The target is the CRISPR-associated endoribonuclease Cas2 from Pyrodictiaceae: MIVIVAYDISDDYKRDRAAKLLLSMGFQRIQRSLYAARGGREKARQVAAALKRIIDPVTDRVDIILVHDHTWETRIVIGEGANIPGAKPKPGVTLA

The starting binder is an antibody Fv: VH: QVQLQQSGGGLVQPGGSMKIFCAASGFLSGFYAMDWVRQSPEKGLEWVAEIFMKGFSYETYYAESVKGRFTITRDDSKSRMSLQMNSLRAEDTGIYYCSGWDDDLGYWGQGTTVTVSS VL: DIQLTQTPLSLPVSLGDQASISCRSSQSLGDPSLNNALHWYLQKPGQSPKLLIYKASNRASGVPDRFSGSGSGTDFTLKISSVEAEDLGVYFCSQSFSFLTFGGGTKLEIK

The predicted pose of the binder on its target:
């Protein structure tokens, strides 16, 4: 299972804190506000509880999505994303 | 200044039920989360349950050891939180503290003792 | 869950000594610039835990300046520059980064 976290956080301080929280929990940065890590329902619940301690429930939104490994591994990726801070290189086309 | 006052507790037989309460002297709606934490000589301080504010639909979380047996509830209009404990076991014995979180600061109640014994 | 390991478990002191208590986290509790979610409590017999230090280094209201907290990431320290009789008891670290967890405690006691 792969845990995917997408967020829209208005406040710059809270947004930076959320990014650092996800990195400290072993998430990989896929896009500026999109993170993924190996894990199941328990990891997703832990992330949800932790992010609730950061975000504003009126102005902010977080979606947490669980997918099977195969679904994630076969995702279509377009563009290199060279300007995404700390993101890993695009997966090779032979494995994509 | 917010103070948390606990009530309930006491002696109960294994398999029994009990409800404990946590009341605030001030306004509860400032707490984004409220928790129950228990303390025993065997396990020290152990998190039990958490309930989030209205903005998060009062979502609840439970420690695996109590899941399905305990129910945390929160009534902001009465400035009160409660823990319903069913199917009590000897290992549930301890001092139960409520806490409320305002940003990163935790406010704690005085504790109430729950004893599960024949 | 985030595990917190406290050392030592028991710390015998004489009044006036400096005391130092360590808390190590199984994972990072945040960036120093964003205040770590690591807190220190003192519990005296028959009482609830009482907040001493929040966000690693901030003294709670009414806490004497002989108490100081430091550290970041995974390694945190509580120091008491000169122990007084009222400081005796059990010290706990706690994290609020995710679900609450607690260290095993450090008993500060007279030699």
């Amino acid at each position: 299972m792969i845990v995917i976290v997408a967020y829209d956080i208005s406040d710059d301080y809270k947004r930076d804190r959320a990014a650092k929280l996800l990195l400290s929990m072993g998430f990989q940065r896929i896009q500026r506000s999109l993170y993924a890590a190996r894990g199941g329902r328990e990891k997703a619940r832990q992330v949800a509880a932790a992010l609730k301690r950061i975000i504003d429930p009126v102005t902010d939104r977080v979606d947490i999505i669980l997918v099977h490994d195969h679904t994630w591994e076969t995702r279509i990726v377009i563009g290199e994303g060279a300007n995404i801070p700390g993101a890993k290189p695009k997966p090779g086309v032979t494995l994509a | 200044q917010v103070q948390l006052q606990q009530s309930g507790g006491g002696l109960v037989q294994p398999g029994g039920s009990m409800k404990i309460f946590c009341a605030a002297s001030g306004f509860l709606s400032g707490f984004y989360a409220m928790d129950w934490v228990r303390q025993s000589p065997e396990k020290g301080l152990e998190w039990v349950a958490e309930i989030f504010m209205k903005g998060f639909s009062y979502e609840t979380y439970y420690a695996e050891s109590v899941k399905g047996r305990f129910t945390i509830t929160r009534d902001d209009s009465k400035s009160r939180m409660s823990l319903q404990m069913n199917s009590l076991r000897a290992e549930d014995t301890g001092i139960y503290y409520c806490s409320g979180w305002d940003d990163d600061l935790g406010y704690w109640g005085q504790g109430t003792t729950v004893t599960v014994s024949s | 869950d985030i595990q917190l390991t406290q050392t030592p478990l028991s710390l015998p002191v004489s009044l006036g000594d400096q005391a130092s208590i360590s808390c190590r986290s199984s994972q990072s509790l945040g960036d120093p610039s964003l205040n770590n979610a690591l807190h220190w409590y003192l519990q005296k017999p028959g009482q609830s835990p009482k907040l001493l230090i929040y966000k690693a280094s901030n003294r709670a209201s009414g806490v004497p300046d002989r108490f100081s907290g430091s550290g970041s990431g995974t390694d945190f320290t509580l120091k008491i520059s000169s122990v007084e009789a009222e400081d005796l008891g059990v010290y706990f670290c706690s994290q609020s980064f995710s679900f609450l967890t607690f260290g095993g405690g450090t008993k500060l006691e007279i030699k």

The site is largely helical and rich in basic residues. The heavy chain grips Lys52 and Arg53, covers nearby Ile55 and Pro57, and reaches Arg17, while the light chain lies against Tyr13, Asp16, Leu21, Gln46 and Ala49. Binder residues carry the prefix H: (heavy) or L: (light), target residues carry none, and numbering is sequential along each chain.

All structures, and the effect of every substitution, are computed rather than measured. Each variant is built on the best design so far, called the baseline.

## Variant 1

H:F56L shrinks a CDR-H2 side chain that rests on Lys52, Ile55 and Pro57. For this substitution, predicted binding is far lower, and no reliable pose emerges. Leucine is also hydrophobic, but probably cannot cover this patch as a broad ring does.

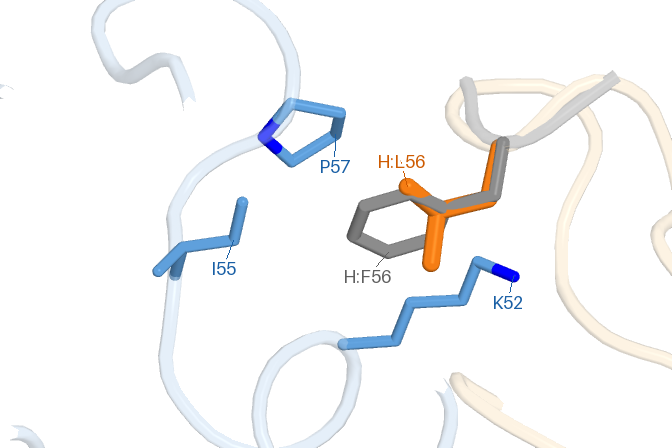
H:F56L is overlaid on the baseline pose, with the old side chain gray, the new one orange, and target Lys52, Ile55 and Pro57 blue. These views use one predicted model apiece and draw its polar contacts as dashes; the text follows the consensus of the predictions, so the two can differ.

## Variant 2

L:L34E/L:N35S alters CDR-L1, where L:Leu34 touches Tyr13 and Asp16 and L:Asn35 has no steady contact. The modelled variant is seemingly a much weaker binder. It cannot be placed with confidence, and either substitution could be responsible.

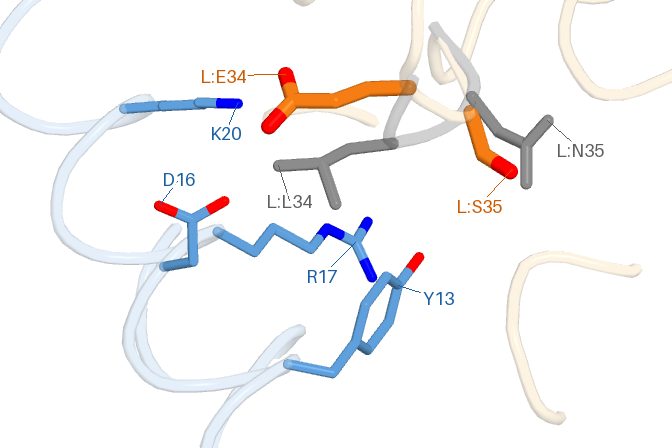
L:L34E/L:N35S is overlaid on the baseline pose beside Tyr13, Asp16, Arg17 and Lys20.

## Variant 3

H:F56W enlarges the ring over Lys52, Ile55 and Pro57. The binder bearing it is predicted to hold about as well as the baseline, which stays. Tryptophan keeps the packing and hydrogen-bonds to the Lys52 backbone, while H:Met53 meets Pro57. Phenylalanine apparently supplies enough aromatic surface already.

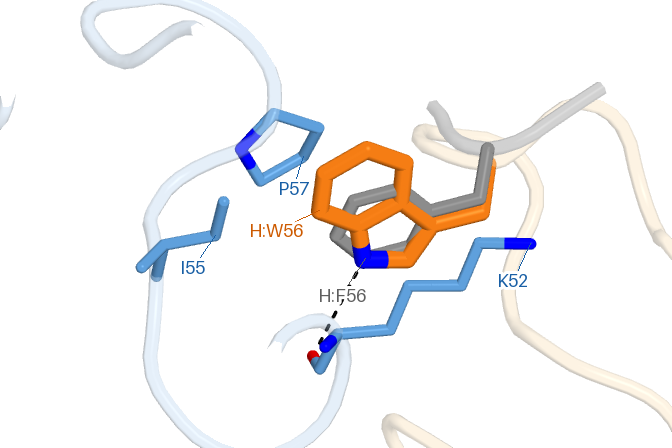
H:F56W is shown with Lys52, Ile55 and Pro57.

## Variant 4

H:Y32R replaces a CDR-H1 tyrosine that lies against Arg53 and hydrogen-bonds to it. Predicted binding is higher, and this variant becomes the baseline. H:Arg32 still touches Arg53 and now bonds to the backbone of Lys52 and Ile55, although H:Tyr61 leaves Arg45. Carbonyls exposed at a helix end are good partners for arginine, which may explain why a positive side chain suits this basic site.

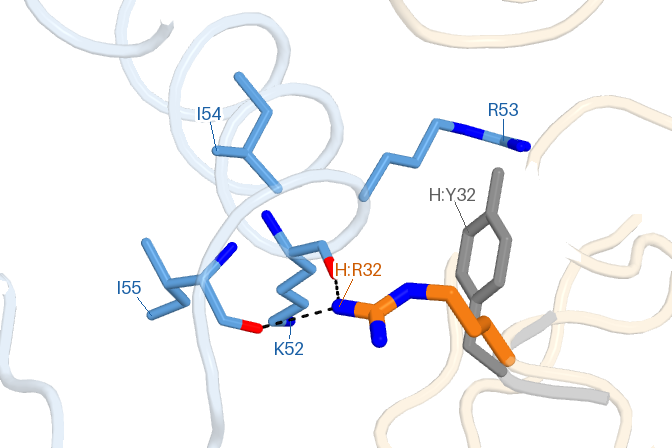
H:Y32R is shown with Lys52, Arg53, Ile54 and Ile55.

## Variant 5

H:G55S/L:F97G changes a glycine grazing Pro57 and a CDR-L3 ring covering Leu21 and Met25. Modelled in complex, the variant appears to bind more weakly. H:Ser55 settles against Pro57 and H:Asp103 pairs with Arg17, but L:Gly97 only brushes Leu21 and Ala50. The lost hydrophobic cover plausibly outweighs the gains.

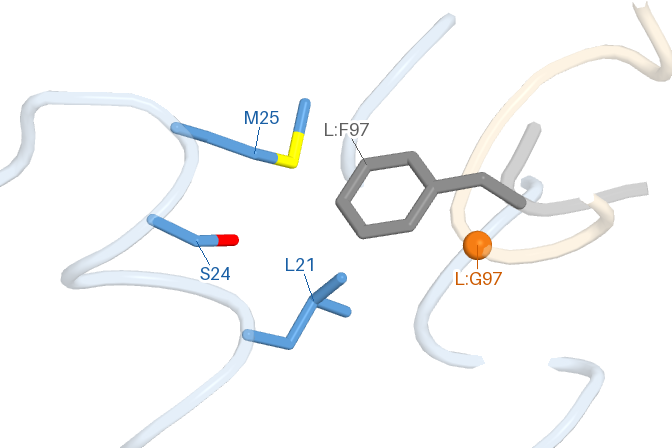
L:F97G is shown with Leu21, Ser24 and Met25.

## Variant 6

H:F52E/H:F56S puts polar side chains in place of the CDR-H2 rings spanning Ala49, Lys52, Ile55 and Pro57. This binder is expected to stick far worse than the baseline. It has no dependable pose, suggesting that a complementary charge cannot replace the aromatic packing.

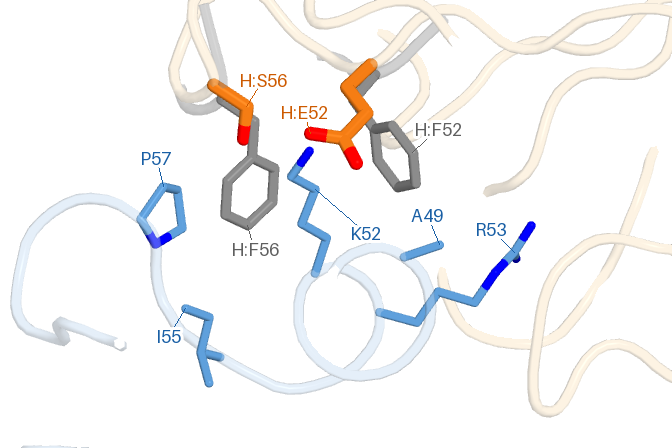
H:F52E/H:F56S is overlaid on the baseline pose beside Ala49, Lys52, Arg53, Ile55 and Pro57.

## Variant 7

H:G55D/H:E59Y/L:F99Y changes the glycine near Pro57, the glutamate paired with Lys52, and a ring lying on Arg45, Gln46 and Ala49. Computed binding is far lower, and the pose is uncertain. Removing the salt bridge or burying a hydroxyl could be costly, but these effects cannot be separated.

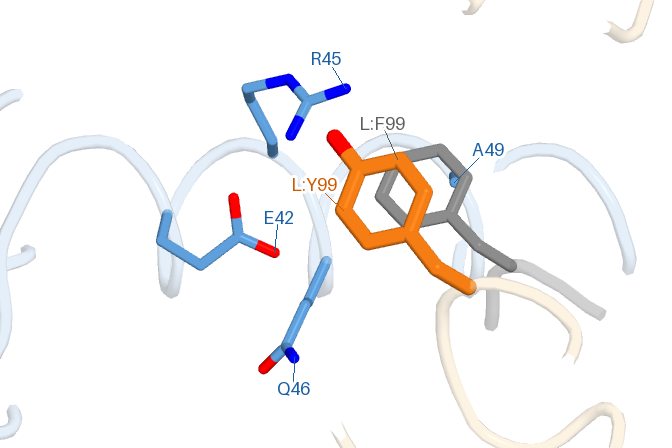
L:F99Y is overlaid on the baseline pose beside Glu42, Arg45, Gln46 and Ala49.

## Variant 8

H:S57D/L:P32S/L:F97L alters two loop residues without steady contacts, along with the ring on Leu21 and Met25. The modelled variant is seemingly a stronger binder and becomes the baseline. L:Leu97 keeps hold of Leu21, H:Asp35 forms a salt bridge with Arg53, and L:Ser28 meets Ser24, while L:Asp31 leaves Lys20. The loops may sit more favorably, though no single substitution can be credited.

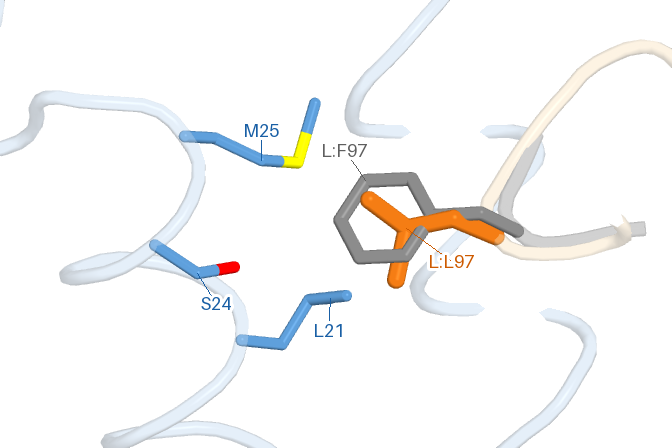
L:F97L is shown with Leu21, Ser24 and Met25.

## Variant 9

In CDR-H3, H:W101L/H:G106Y replaces a tryptophan against Arg53 and a glycine with no steady partner. The binder bearing both is predicted to stick better, and both are carried forward. H:Leu101 still touches Arg53, which gains hydrogen bonds from H:Tyr106 and the L:Ser98 backbone but loses its bridge to H:Asp35. H:Met53 and H:Glu59 add packing against Pro57 and Lys52, respectively. A better fit around Arg53 is a likely explanation.

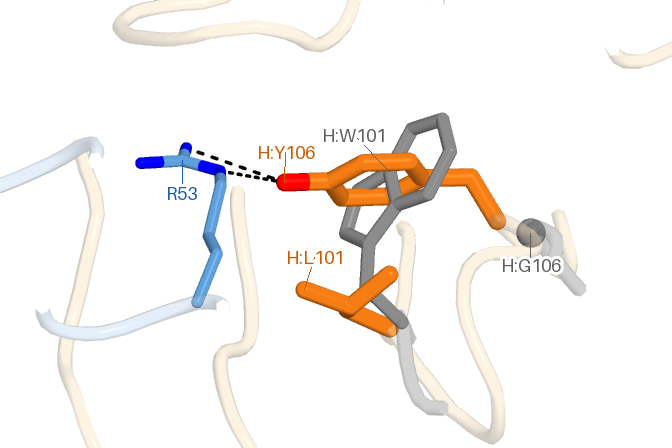
H:W101L/H:G106Y is shown with Arg53.

## Variant 10

H:F52L/L:S28N changes the ring across Ala49, Lys52 and Arg53 and the serine on Ser24. For this pair, predicted binding is much lower. H:Leu52 reaches only Lys52, L:Asn28 merely grazes Ser24, and H:Met53, H:Glu59 and H:Tyr61 all lose packing. The ring may brace its neighbors, although its effect is not isolated.

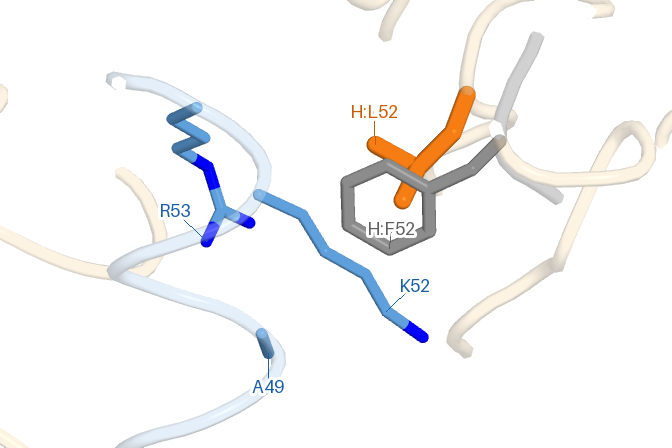
H:F52L is shown with Ala49, Lys52 and Arg53.

## Variant 11

H:A33S/H:D102L changes residues that make no lasting target contact. In the model, the variant seems no different as a binder and is not kept. Neither new side chain engages the target. H:Tyr106 loses its bond to Arg53 and L:Ser98 releases Gln46, so those contacts may be dispensable.

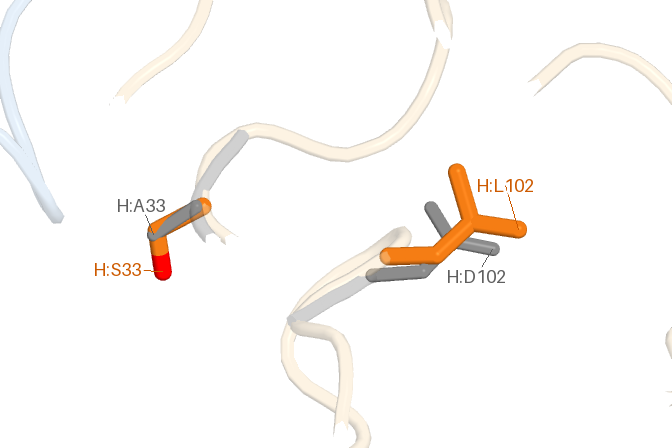
H:A33S/H:D102L is shown with no target residue close enough to draw.

## Variant 12

In H:M34V/H:L105I/L:S33P, only L:Ser33 starts out touching the target, lightly, at Lys20. This binder is expected to hold about as well as the baseline, which stands. None of the new residues makes steady contact. Neighboring CDR-L1 residues gain contacts with Arg17 and Lys20 while H:Met53 leaves Pro57, perhaps an even exchange.

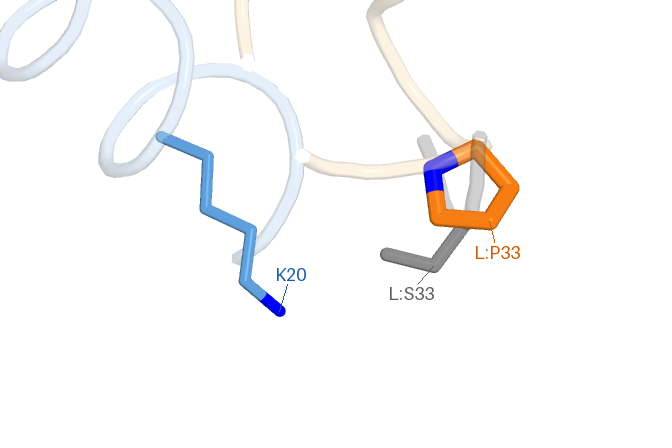
L:S33P is shown with Lys20.

## Variant 13

L:S98W replaces a serine that touches Gln46, bonds to its backbone, and uses its own backbone to bond with Arg53. Predicted binding is steady, and the serine stays. Tryptophan lies against Met25, Gln46 and Ala50, apparently trading hydrogen bonds for packing of similar value.

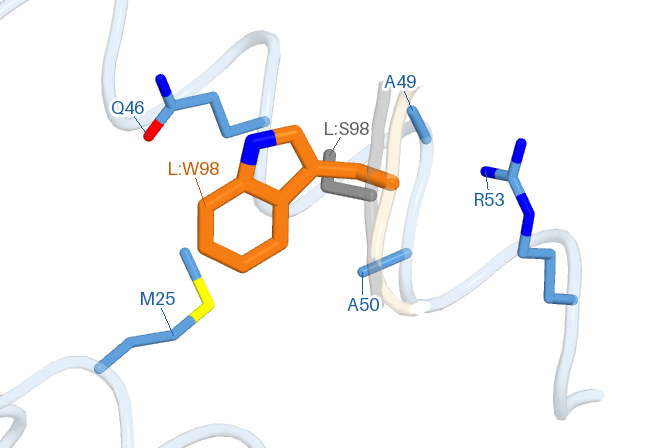
L:S98W is shown with Met25, Gln46, Ala49, Ala50 and Arg53.

## Variant 14

H:E59K/L:L34E/L:L97I changes the salt-bridge partner of Lys52, the leucine across Tyr13, Asp16, Arg17 and Lys20, and the leucine on Leu21. The modelled variant seems to bind about equally well, leaving the baseline unchanged. The new residues touch Lys52, Tyr13 and Leu21, respectively; the contacts do not explain why the lost bridge and packing cost so little. Since L:L34E is tolerated here, the drop in variant 2 may reflect L:N35S or the different background.

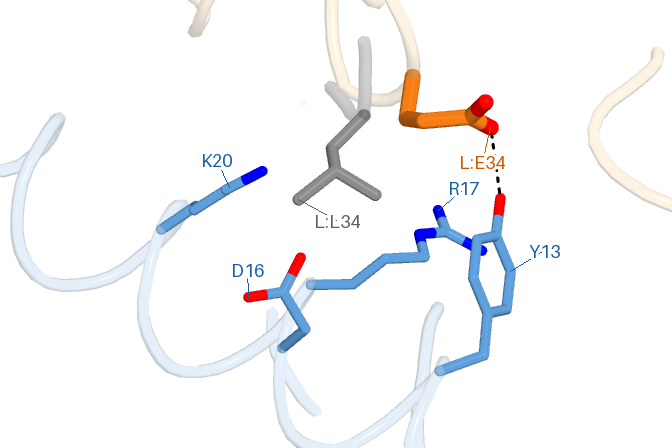
L:L34E is shown with Tyr13, Asp16, Arg17 and Lys20.

## Variant 15

H:F52L/H:G55L/H:Y106D replaces the ring on Ala49, Lys52 and Arg53, the glycine beside Pro57, and the tyrosine bonded to Arg53. This binder is predicted to stick far worse than the baseline and has no reliable pose. As in variants 6 and 10, suspicion falls on the loss of H:Phe52, though it is never changed alone.

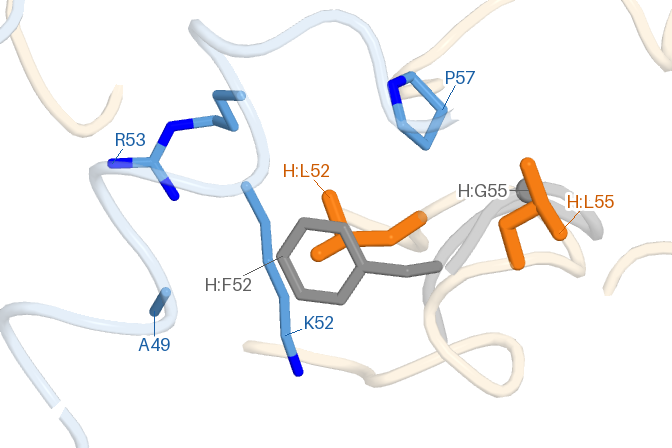
H:F52L/H:G55L is overlaid on the baseline pose beside Ala49, Lys52, Arg53 and Pro57.

## Variant 16

H:M34V/L:A37P alters residues with no steady hold on the target. Computed binding is essentially unchanged, and the baseline remains. Neither new residue makes contact, but L:Asn35 gains a hydrogen bond to Tyr13 as L:Leu34 leaves Tyr13 and Asp16, shifts that may cancel.

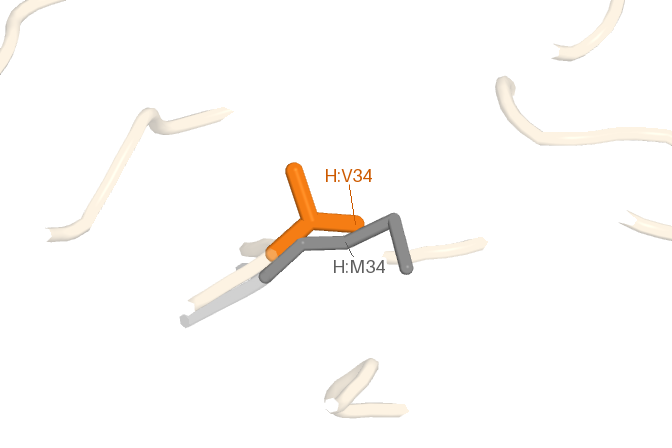
H:M34V is shown with no target residue close enough to draw.

## Variant 17

H:F56Y/H:D104E/L:S98W changes the ring on Lys52, Ile55 and Pro57, the aspartate paired with Arg17, and the serine bonded to Gln46 and Arg53. The modelled variant is seemingly a weaker binder. H:Tyr56 and H:Glu104 keep the old contacts and add hydrogen bonds, and L:Trp98 packs as in variant 13. However, L:Leu97 leaves Leu21 and L:Ser28 leaves Ser24. Because L:S98W alone is neutral, the cost probably lies in the other substitutions or their combination with it.

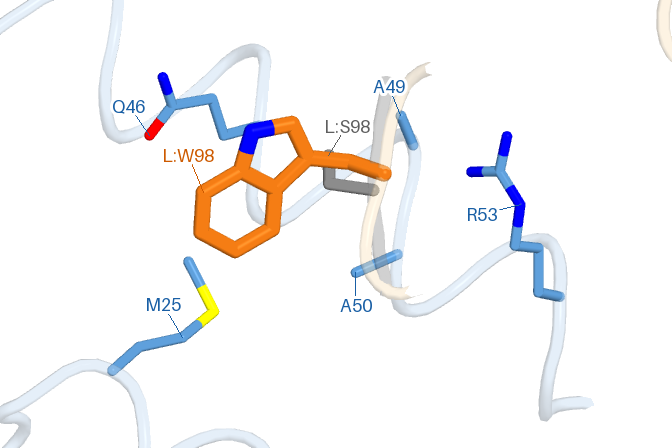
L:S98W is shown with Met25, Gln46, Ala49, Ala50 and Arg53.

## What the target favors

The best design is variant 9, which carries H:Y32R/H:S57D/H:W101L/H:G106Y/L:P32S/L:F97L. It is predicted to bind far better than the start, with moderate confidence in the modelled interface.

Its sequence is: VH: QVQLQQSGGGLVQPGGSMKIFCAASGFLSGFRAMDWVRQSPEKGLEWVAEIFMKGFDYETYYAESVKGRFTITRDDSKSRMSLQMNSLRAEDTGIYYCSGLDDDLYYWGQGTTVTVSS VL: DIQLTQTPLSLPVSLGDQASISCRSSQSLGDSSLNNALHWYLQKPGQSPKLLIYKASNRASGVPDRFSGSGSGTDFTLKISSVEAEDLGVYFCSQSLSFLTFGGGTKLEIK

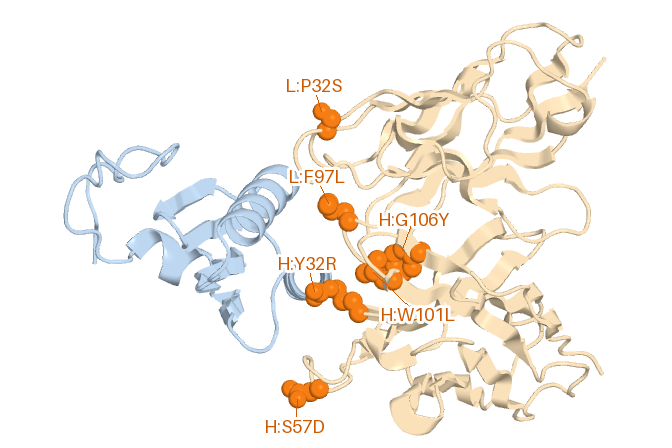
The final complex shows the target in pale blue and the binder in pale orange, with side chains that differ from the start as orange spheres.

The predictions favor a binder centered on Lys52 and Arg53. Aromatic rings at H:52 and H:56 cover the surface from Ala49 to Pro57, and arginine at H:32 bonds to the backbone at the helix end. Arg53 is surrounded by complementary chemistry: charge from H:Glu50, packing from H:Leu101 and a hydrogen bond from H:Tyr106.

Around this core, the favored design keeps a hydrophobic side chain at L:97 against Leu21, L:Phe99 over Gln46 and Ala49, and H:Asp104 paired with Arg17. The predictions argue against non-aromatic residues at H:52 or H:56 and, less directly, against uncovering Leu21. Extra bulk at H:56 or L:98 brings no predicted gain, and additional hydrogen bonds do not guarantee one.